Designing a nanobody against an Algoriphagus GCN5-related N-acetyltransferase

The surface that the nanobody covers on this target, a GCN5-related N-acetyltransferase from Algoriphagus, is mostly a set of strands rich in aromatic side chains, bordered by lysine and arginine. All structures and effects on binding described here are computed, and none has been measured in a laboratory.

Target sequence: MFYDLLYRPRKSRFEIEVEDHVYAYIYFRKNEDRFELFFTFVPEEFRGKGIGEDLVLKTLDFIKKSGWQEIATCPFILAIKSKVARSHPRRSNRQFQSV

Starting nanobody: QVQLQESGGGLVQPGGSLRLSCAASGLTSGIYVTSWYRQAPGKERELVATTDSINGETQYADSVKGRFTISRDNAKNTVSLQMNSLKPEDTAVYYCNLFEDYEDGTDHYWGQGTQVTVSS

Backbone model:
Amino acid sequence: MFYDLLYRPRKSRFEIEVEDHVYAYIYFRKNEDRFELFFTFVPEEFRGKGIGEDLVLKTLDFIKKSGWQEIATCPFILAIKSKVARSHPRRSNRQFQSV
Amino acid sequence: QVQLQESGGGLVQPGGSLRLSCAASGLTSGIYVTSWYRQAPGKERELVATTDSINGETQYADSVKGRFTISRDNAKNTVSLQMNSLKPEDTAVYYCNLFEDYEDGTDHYWGQGTQVTVSS
Repeated sequence: MFYDLLYRPRKSRFEIEVEDHVYAYIYFRKNEDRFELFFTFVPEEFRGKGIGEDLVLKTLDFIKKSGWQEIATCPFILAIKSKVARSHPRRSNRQFQSV
Repeated sequence: QVQLQESGGGLVQPGGSLRLSCAASGLTSGIYVTSWYRQAPGKERELVATTDSINGETQYADSVKGRFTISRDNAKNTVSLQMNSLKPEDTAVYYCNLFEDYEDGTDHYWGQGTQVTVSS
């Protein structure tokens, strides 16, 4: 978690600057009270380092804390949301494990 | 004033193939993301496949991976969706969406839709 999330409403994206003038980003479209997160890009030289997941998680947290809803249509974001859901398993005796 | 022209929809049997095309005119920047969405009756619109103009990234919904291929022809500003091994659940209106990133803003454009029907 080495990067600050930047919200760029005029560019319809959330971004992190991974190197001087080099960005990983999520494009959105906004309608009503909802962000649709439809496209994620991580520069090739920065892939495989957890940067994409960090960007996504920070973006989801930002939207939640700002009181907006999100809908992910981007497959990369959907995969991360699915992975996070599996990290908090439910058992037959159904206890929620919290940190 | 971006305009999108979709084509290639139709009626096809299960296991068949169709190729959709989305031709764009009026683009003013080289930075855009083109997506195919689909909407079946009574369902929400869902993202099927996406490609971008700068990096050539492609992304697919899990339900179509291995069956659908998105491709881009930069000379013609055309994005195509090759749909193989079609199933009845692929029946929907397919929409082309183009997101354009300008110097001072962004915008989105929708095609009118083309019907794909997969039926015996």

Residues are numbered sequentially along each chain, not by an antibody scheme. At the start, the binder's V33, F99 and CDR2 loop cover the target's Y27, F38, F39 and F41, while CDR3 also reaches the target's R10, K11, S12 and R29. All substitutions are in the binder, and each variant is compared with the template, meaning the best design so far.

Q: What does N55→H do in CDR2?

A: The variant scores above the starting design and becomes the template. Asparagine rests against the target's F41, and histidine keeps that contact while adding a hydrogen bond to the target's Y25. A flat, polar ring probably suits a spot that offers both an aromatic surface and a hydroxyl.

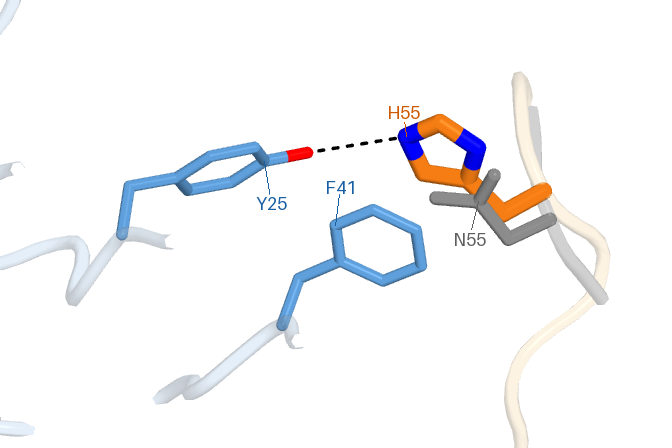
N55→H beside the target's Y25 and F41, with the old side chain in gray, the new one in orange and target residues in blue. Only one of the repeated predictions is pictured each time, with dashes for its possible hydrogen bonds; some don't hold up in repeat predictions, and the text doesn't count them.

Q: How does H55→L fare at the same position?

A: It scores far below the template, and the binder can no longer be placed reliably. Leucine cannot hydrogen-bond to the target's Y25, but asparagine managed without that bond. The position may therefore prefer a flat, polar group beside the target's F41 to a branched hydrocarbon.

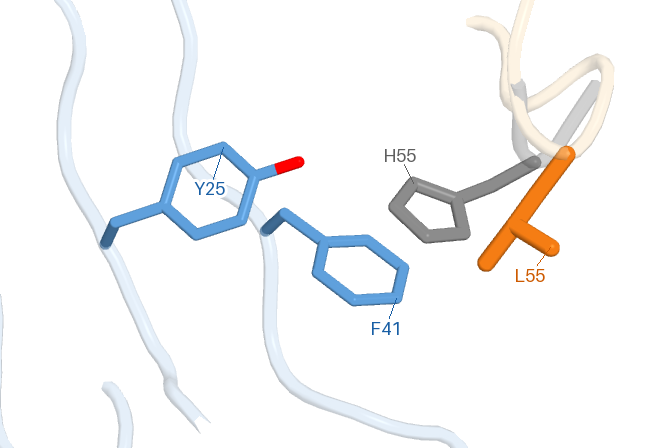
H55→L, laid onto the template's pose, with the target's Y25 and F41.

Q: What happens with V33→M/D52→W, in CDR1 and CDR2?

A: Predicted affinity decreases sharply, and no dependable binding arrangement emerges. In the template, V33 nestles among the target's Y27, F38 and F39, and D52 also lies against F39. Both replacements are larger and could crowd this patch, though their effects cannot be separated.

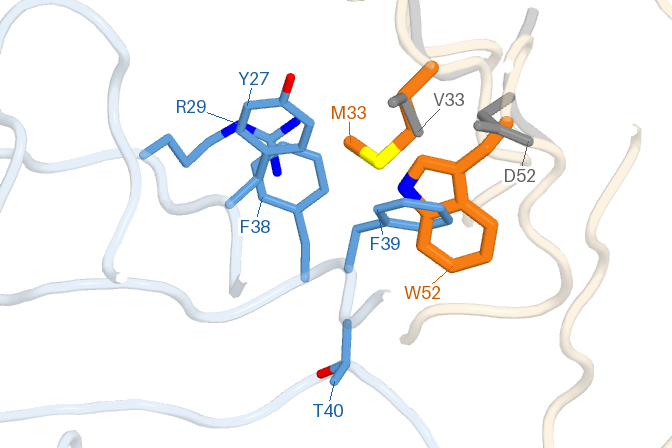
V33→M/D52→W, laid onto the template's pose, with the target's Y27, F38 and F39.

Q: And D104→L, in CDR3?

A: This variant scores below the template. The backbone of D104 hydrogen-bonds to the target's R10, whereas leucine makes no lasting contact. Since the bond comes from the backbone, the effect is probably indirect: aspartate may favor the loop shape that reaches this positively charged edge.

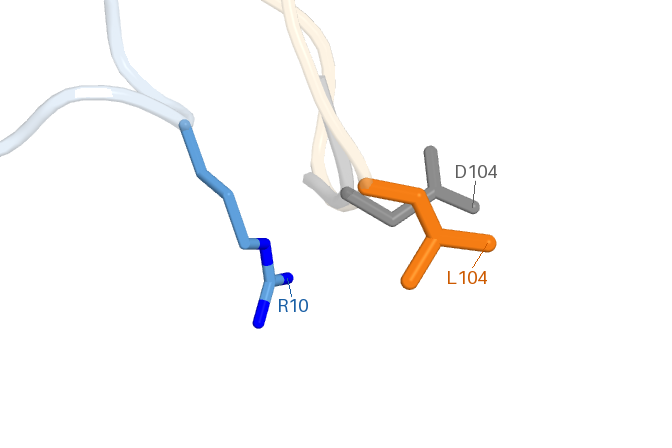
D104→L near the target's R10.

Q: What comes of D52→M/T106→I, in CDR2 and CDR3?

A: Predicted affinity decreases. Methionine keeps the contact with the target's F39 and extends to Y25. Isoleucine sits against the target's K11 and S12 as threonine did, but lacks the hydroxyl that bonded to S12. That lost bond is a plausible cause, although the change at 52 could also be responsible.

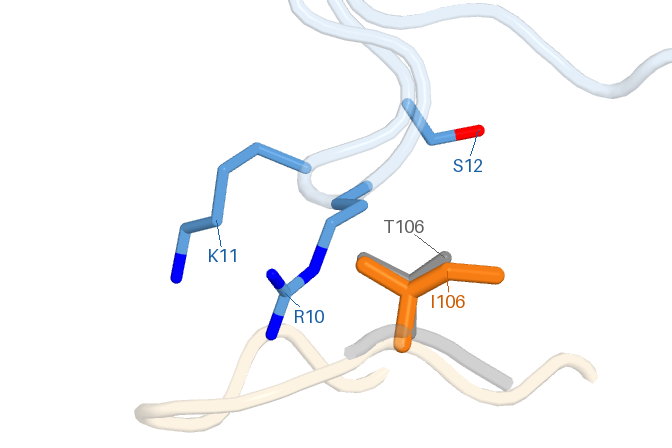
The T106→I substitution with the target's R10, K11 and S12.

Q: How does T106→K compare?

A: It scores far below the template, with no trustworthy placement on the target. Threonine fits against the target's K11 and bonds to S12, while lysine would bring a long, positive side chain close to R10 and K11. Both variants at 106 are consistent with a preference for a small hydroxyl-bearing residue.

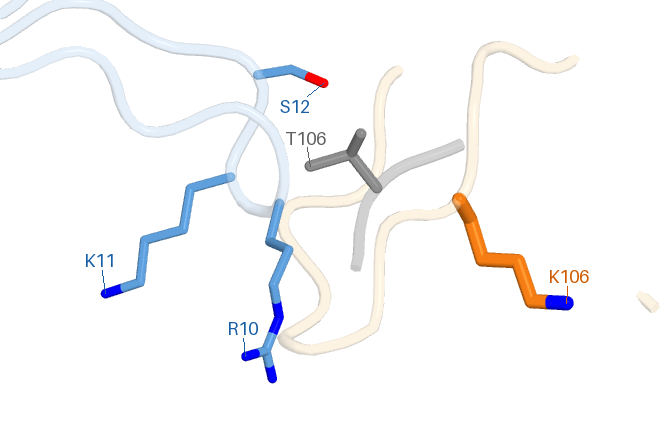
T106→K alongside the target's R10, K11 and S12.

Q: What is the effect of H108→D, late in CDR3?

A: Predicted affinity increases, and the substitution is carried forward. In the template, histidine simply leans on the target's R29, whereas aspartate forms a salt bridge with it. The binder's W110 also comes to rest on R29, while its Q59 loses contact with the target's F39. Pairing opposite charges is the likely benefit.

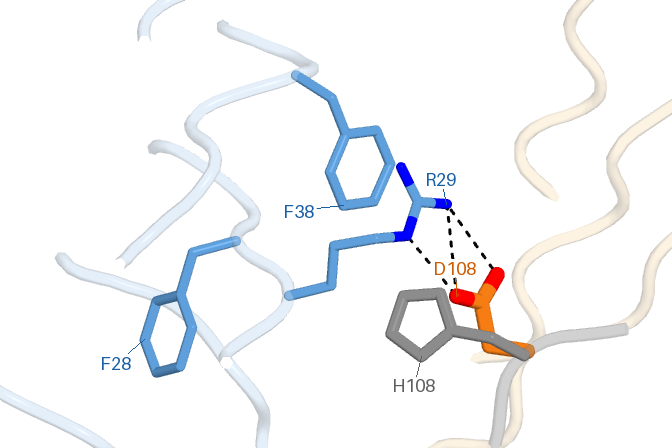
H108→D with the target's F28, R29 and F38.

Q: What about I31→M/D101→Q, in CDR1 and CDR3?

A: The variant scores about level with the template, which is kept. Residue 31 only grazes the target's Y27 in either form. Glutamine at 101 retains the hydrogen bond and packing with Y27, but gives up the salt bridge to the target's K11 for ordinary contact. The backbone bond from the binder's Y102 to K11 also goes. These bonds may be dispensable, or something else in the pair may offset their loss.

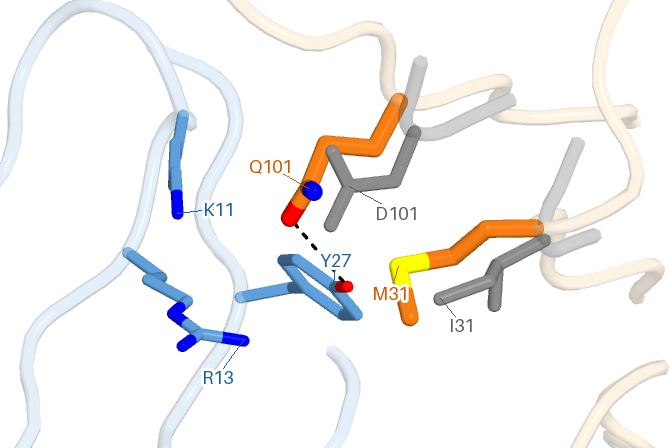
I31→M/D101→Q with the target's K11, R13 and Y27.

Q: Where does I31→N/Y102→L, in the same loops, leave the design?

A: It scores above the template and replaces it. The contacts do not explain why: residue 31 still just brushes the target's Y27, and residue 102 keeps its backbone hydrogen bond to the target's K11. Neither substitution is tested alone, so the gain belongs to the pair.

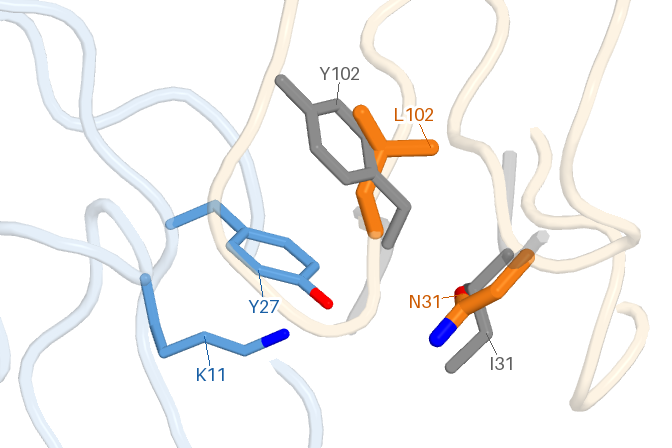
I31→N/Y102→L near the target's K11 and Y27.

Q: What follows from D108→T?

A: Predicted affinity is essentially unchanged, and aspartate stays. Threonine touches the target's R29 without a salt bridge, and the binder's W110 loses its contact with that arginine. This tempers the earlier explanation, since a small polar side chain may matter here as much as a negative charge.

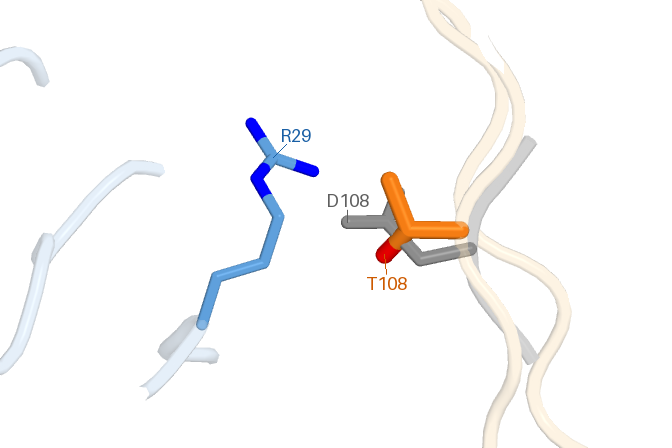
D108→T next to the target's R29.

Q: How does E103→D play out in CDR3?

A: It scores much the same as the template and is not adopted. Glutamate and aspartate both make only glancing contact with the target's K11, so shortening the side chain while keeping its charge alters little at the interface.

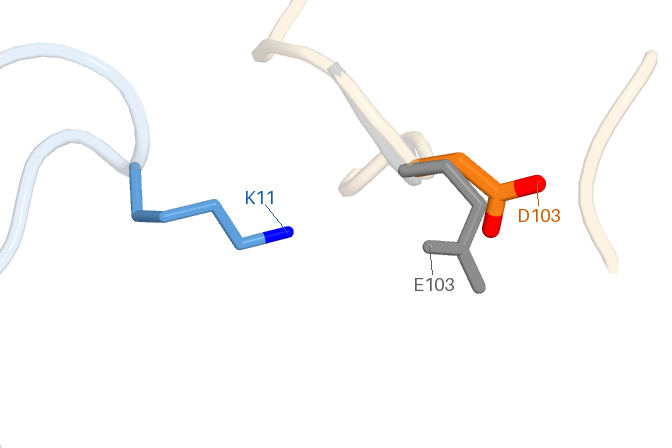
E103→D near the target's K11.

Q: What does the CDR3 pair N97→Q/F99→S do?

A: Predicted affinity decreases steeply. Glutamine keeps the hydrogen bond to the target's R29 and adds packing there. Serine also bonds to R29 and still touches the target's F38, but loses phenylalanine's contacts with S12 and Y27. The binder's G105 and T106 gain bonds to the backbone of the target's R10 and K11, respectively, while T106 stops packing on K11 and W110 leaves R29. The new hydrogen bonds probably cannot make up for the missing ring, though Q97 may share the blame.

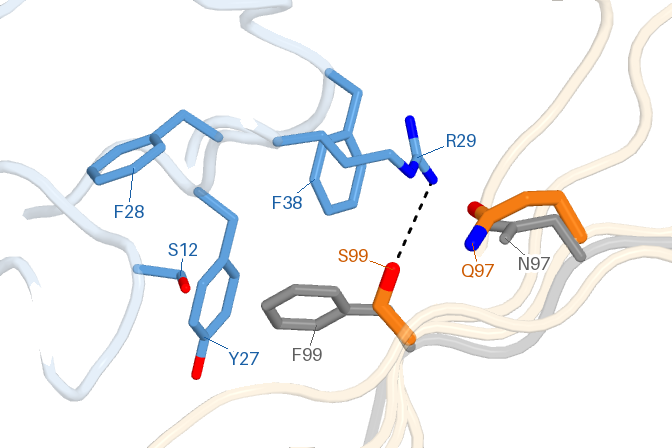
N97→Q/F99→S with the target's S12, Y27, R29 and F38.

Q: And F99→D on its own?

A: The variant scores far below the template, and its position on the target becomes uncertain. Phenylalanine fills the space among the target's S12, Y27 and F38. Aspartate would leave much of that space empty and put a charge against aromatic rings, which is likely to be costly even with the target's R29 nearby.

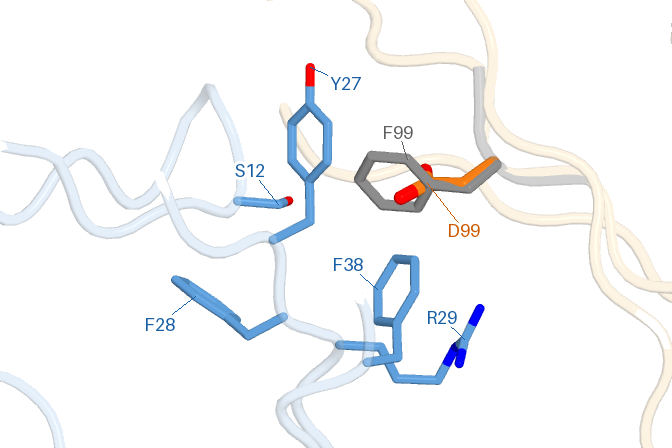
F99→D, laid onto the template's pose, with the target's S12, Y27, R29 and F38.

Q: What results from E57→I, in CDR2?

A: Predicted affinity holds roughly steady, so the template stands. Isoleucine lies against the target's F39 and F41 as glutamate does, but cannot form the salt bridge with the target's R47. Either that bridge contributes little, or a more hydrophobic contact with the rings compensates.

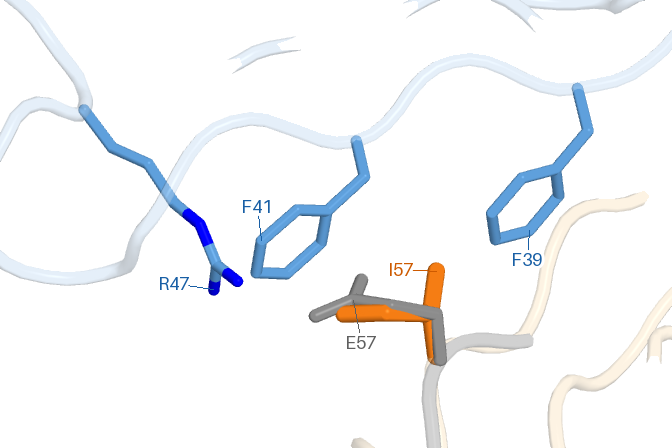
E57→I with the target's F39, F41 and R47.

Q: How does E103→V fare?

A: It scores on a par with the template, and glutamate remains. Like the acidic residues, valine only skims the target's K11. With neither length nor charge making a clear difference, this position appears peripheral.

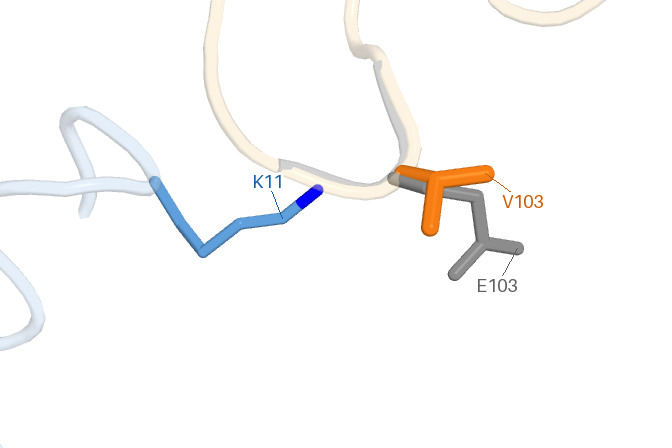
E103→V near the target's K11.

Q: What happens with F99→Y?

A: Predicted affinity decreases by a wide margin. Tyrosine still packs against the target's Y27 and F38, and it adds hydrogen bonds to S12 and to the backbone of S12 and F28. However, the packing on S12 is lost, as is the contact between the binder's W110 and the target's R29. The site may be too snug for an extra hydroxyl, or burying one may cost more than its bonds return.

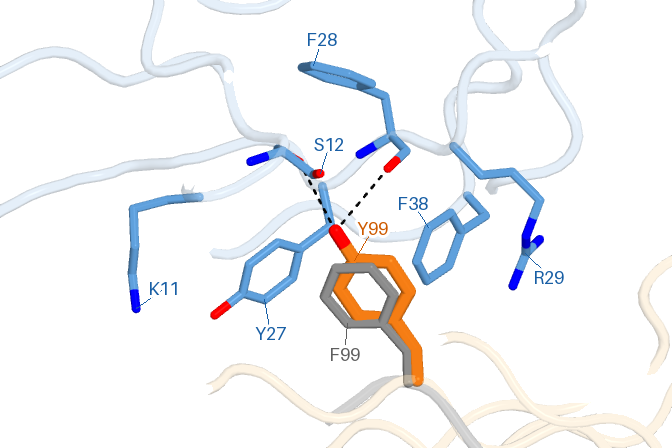
F99→Y with the target's S12, Y27, F28 and F38.

The best design overall carries I31→N/N55→H/Y102→L/H108→D. It scores far above the starting nanobody, and its interface is predicted with confidence.

Final nanobody: QVQLQESGGGLVQPGGSLRLSCAASGLTSGNYVTSWYRQAPGKERELVATTDSIHGETQYADSVKGRFTISRDNAKNTVSLQMNSLKPEDTAVYYCNLFEDLEDGTDDYWGQGTQVTVSS

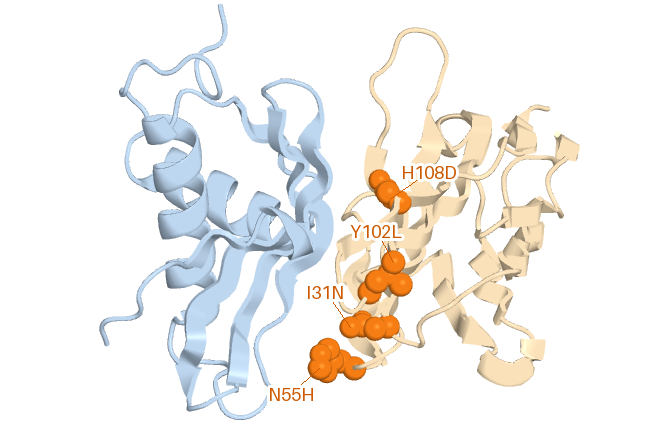
The whole final complex, with the target in pale blue, the binder in pale orange and side chains that differ from the start as orange spheres.

For this target, the predictions favor a close fit over the aromatic strands with polar partners around them. The binder's F99 is the clearest requirement: a plain hydrophobic ring against the target's S12, Y27 and F38. Next to it, V33 and D52 cover the target's F39 and are best not enlarged together. Position 55 favors histidine, which meets both Y25 and F41 on the target.

Along the target's basic edge, the predictions favor threonine at 106 beside S12, aspartate over leucine at 104, and a small polar residue, aspartate or threonine, at 108 facing R29. The binder's Y37 and N97 also bond to R29 in the final model, and its R45 pairs with the target's E36. N31 and L102 are favored as a pair, while 57 and 103 tolerate the changes tried. The things to avoid are leucine at 55, lysine at 106, and trading the phenylalanine at 99 for polar contacts.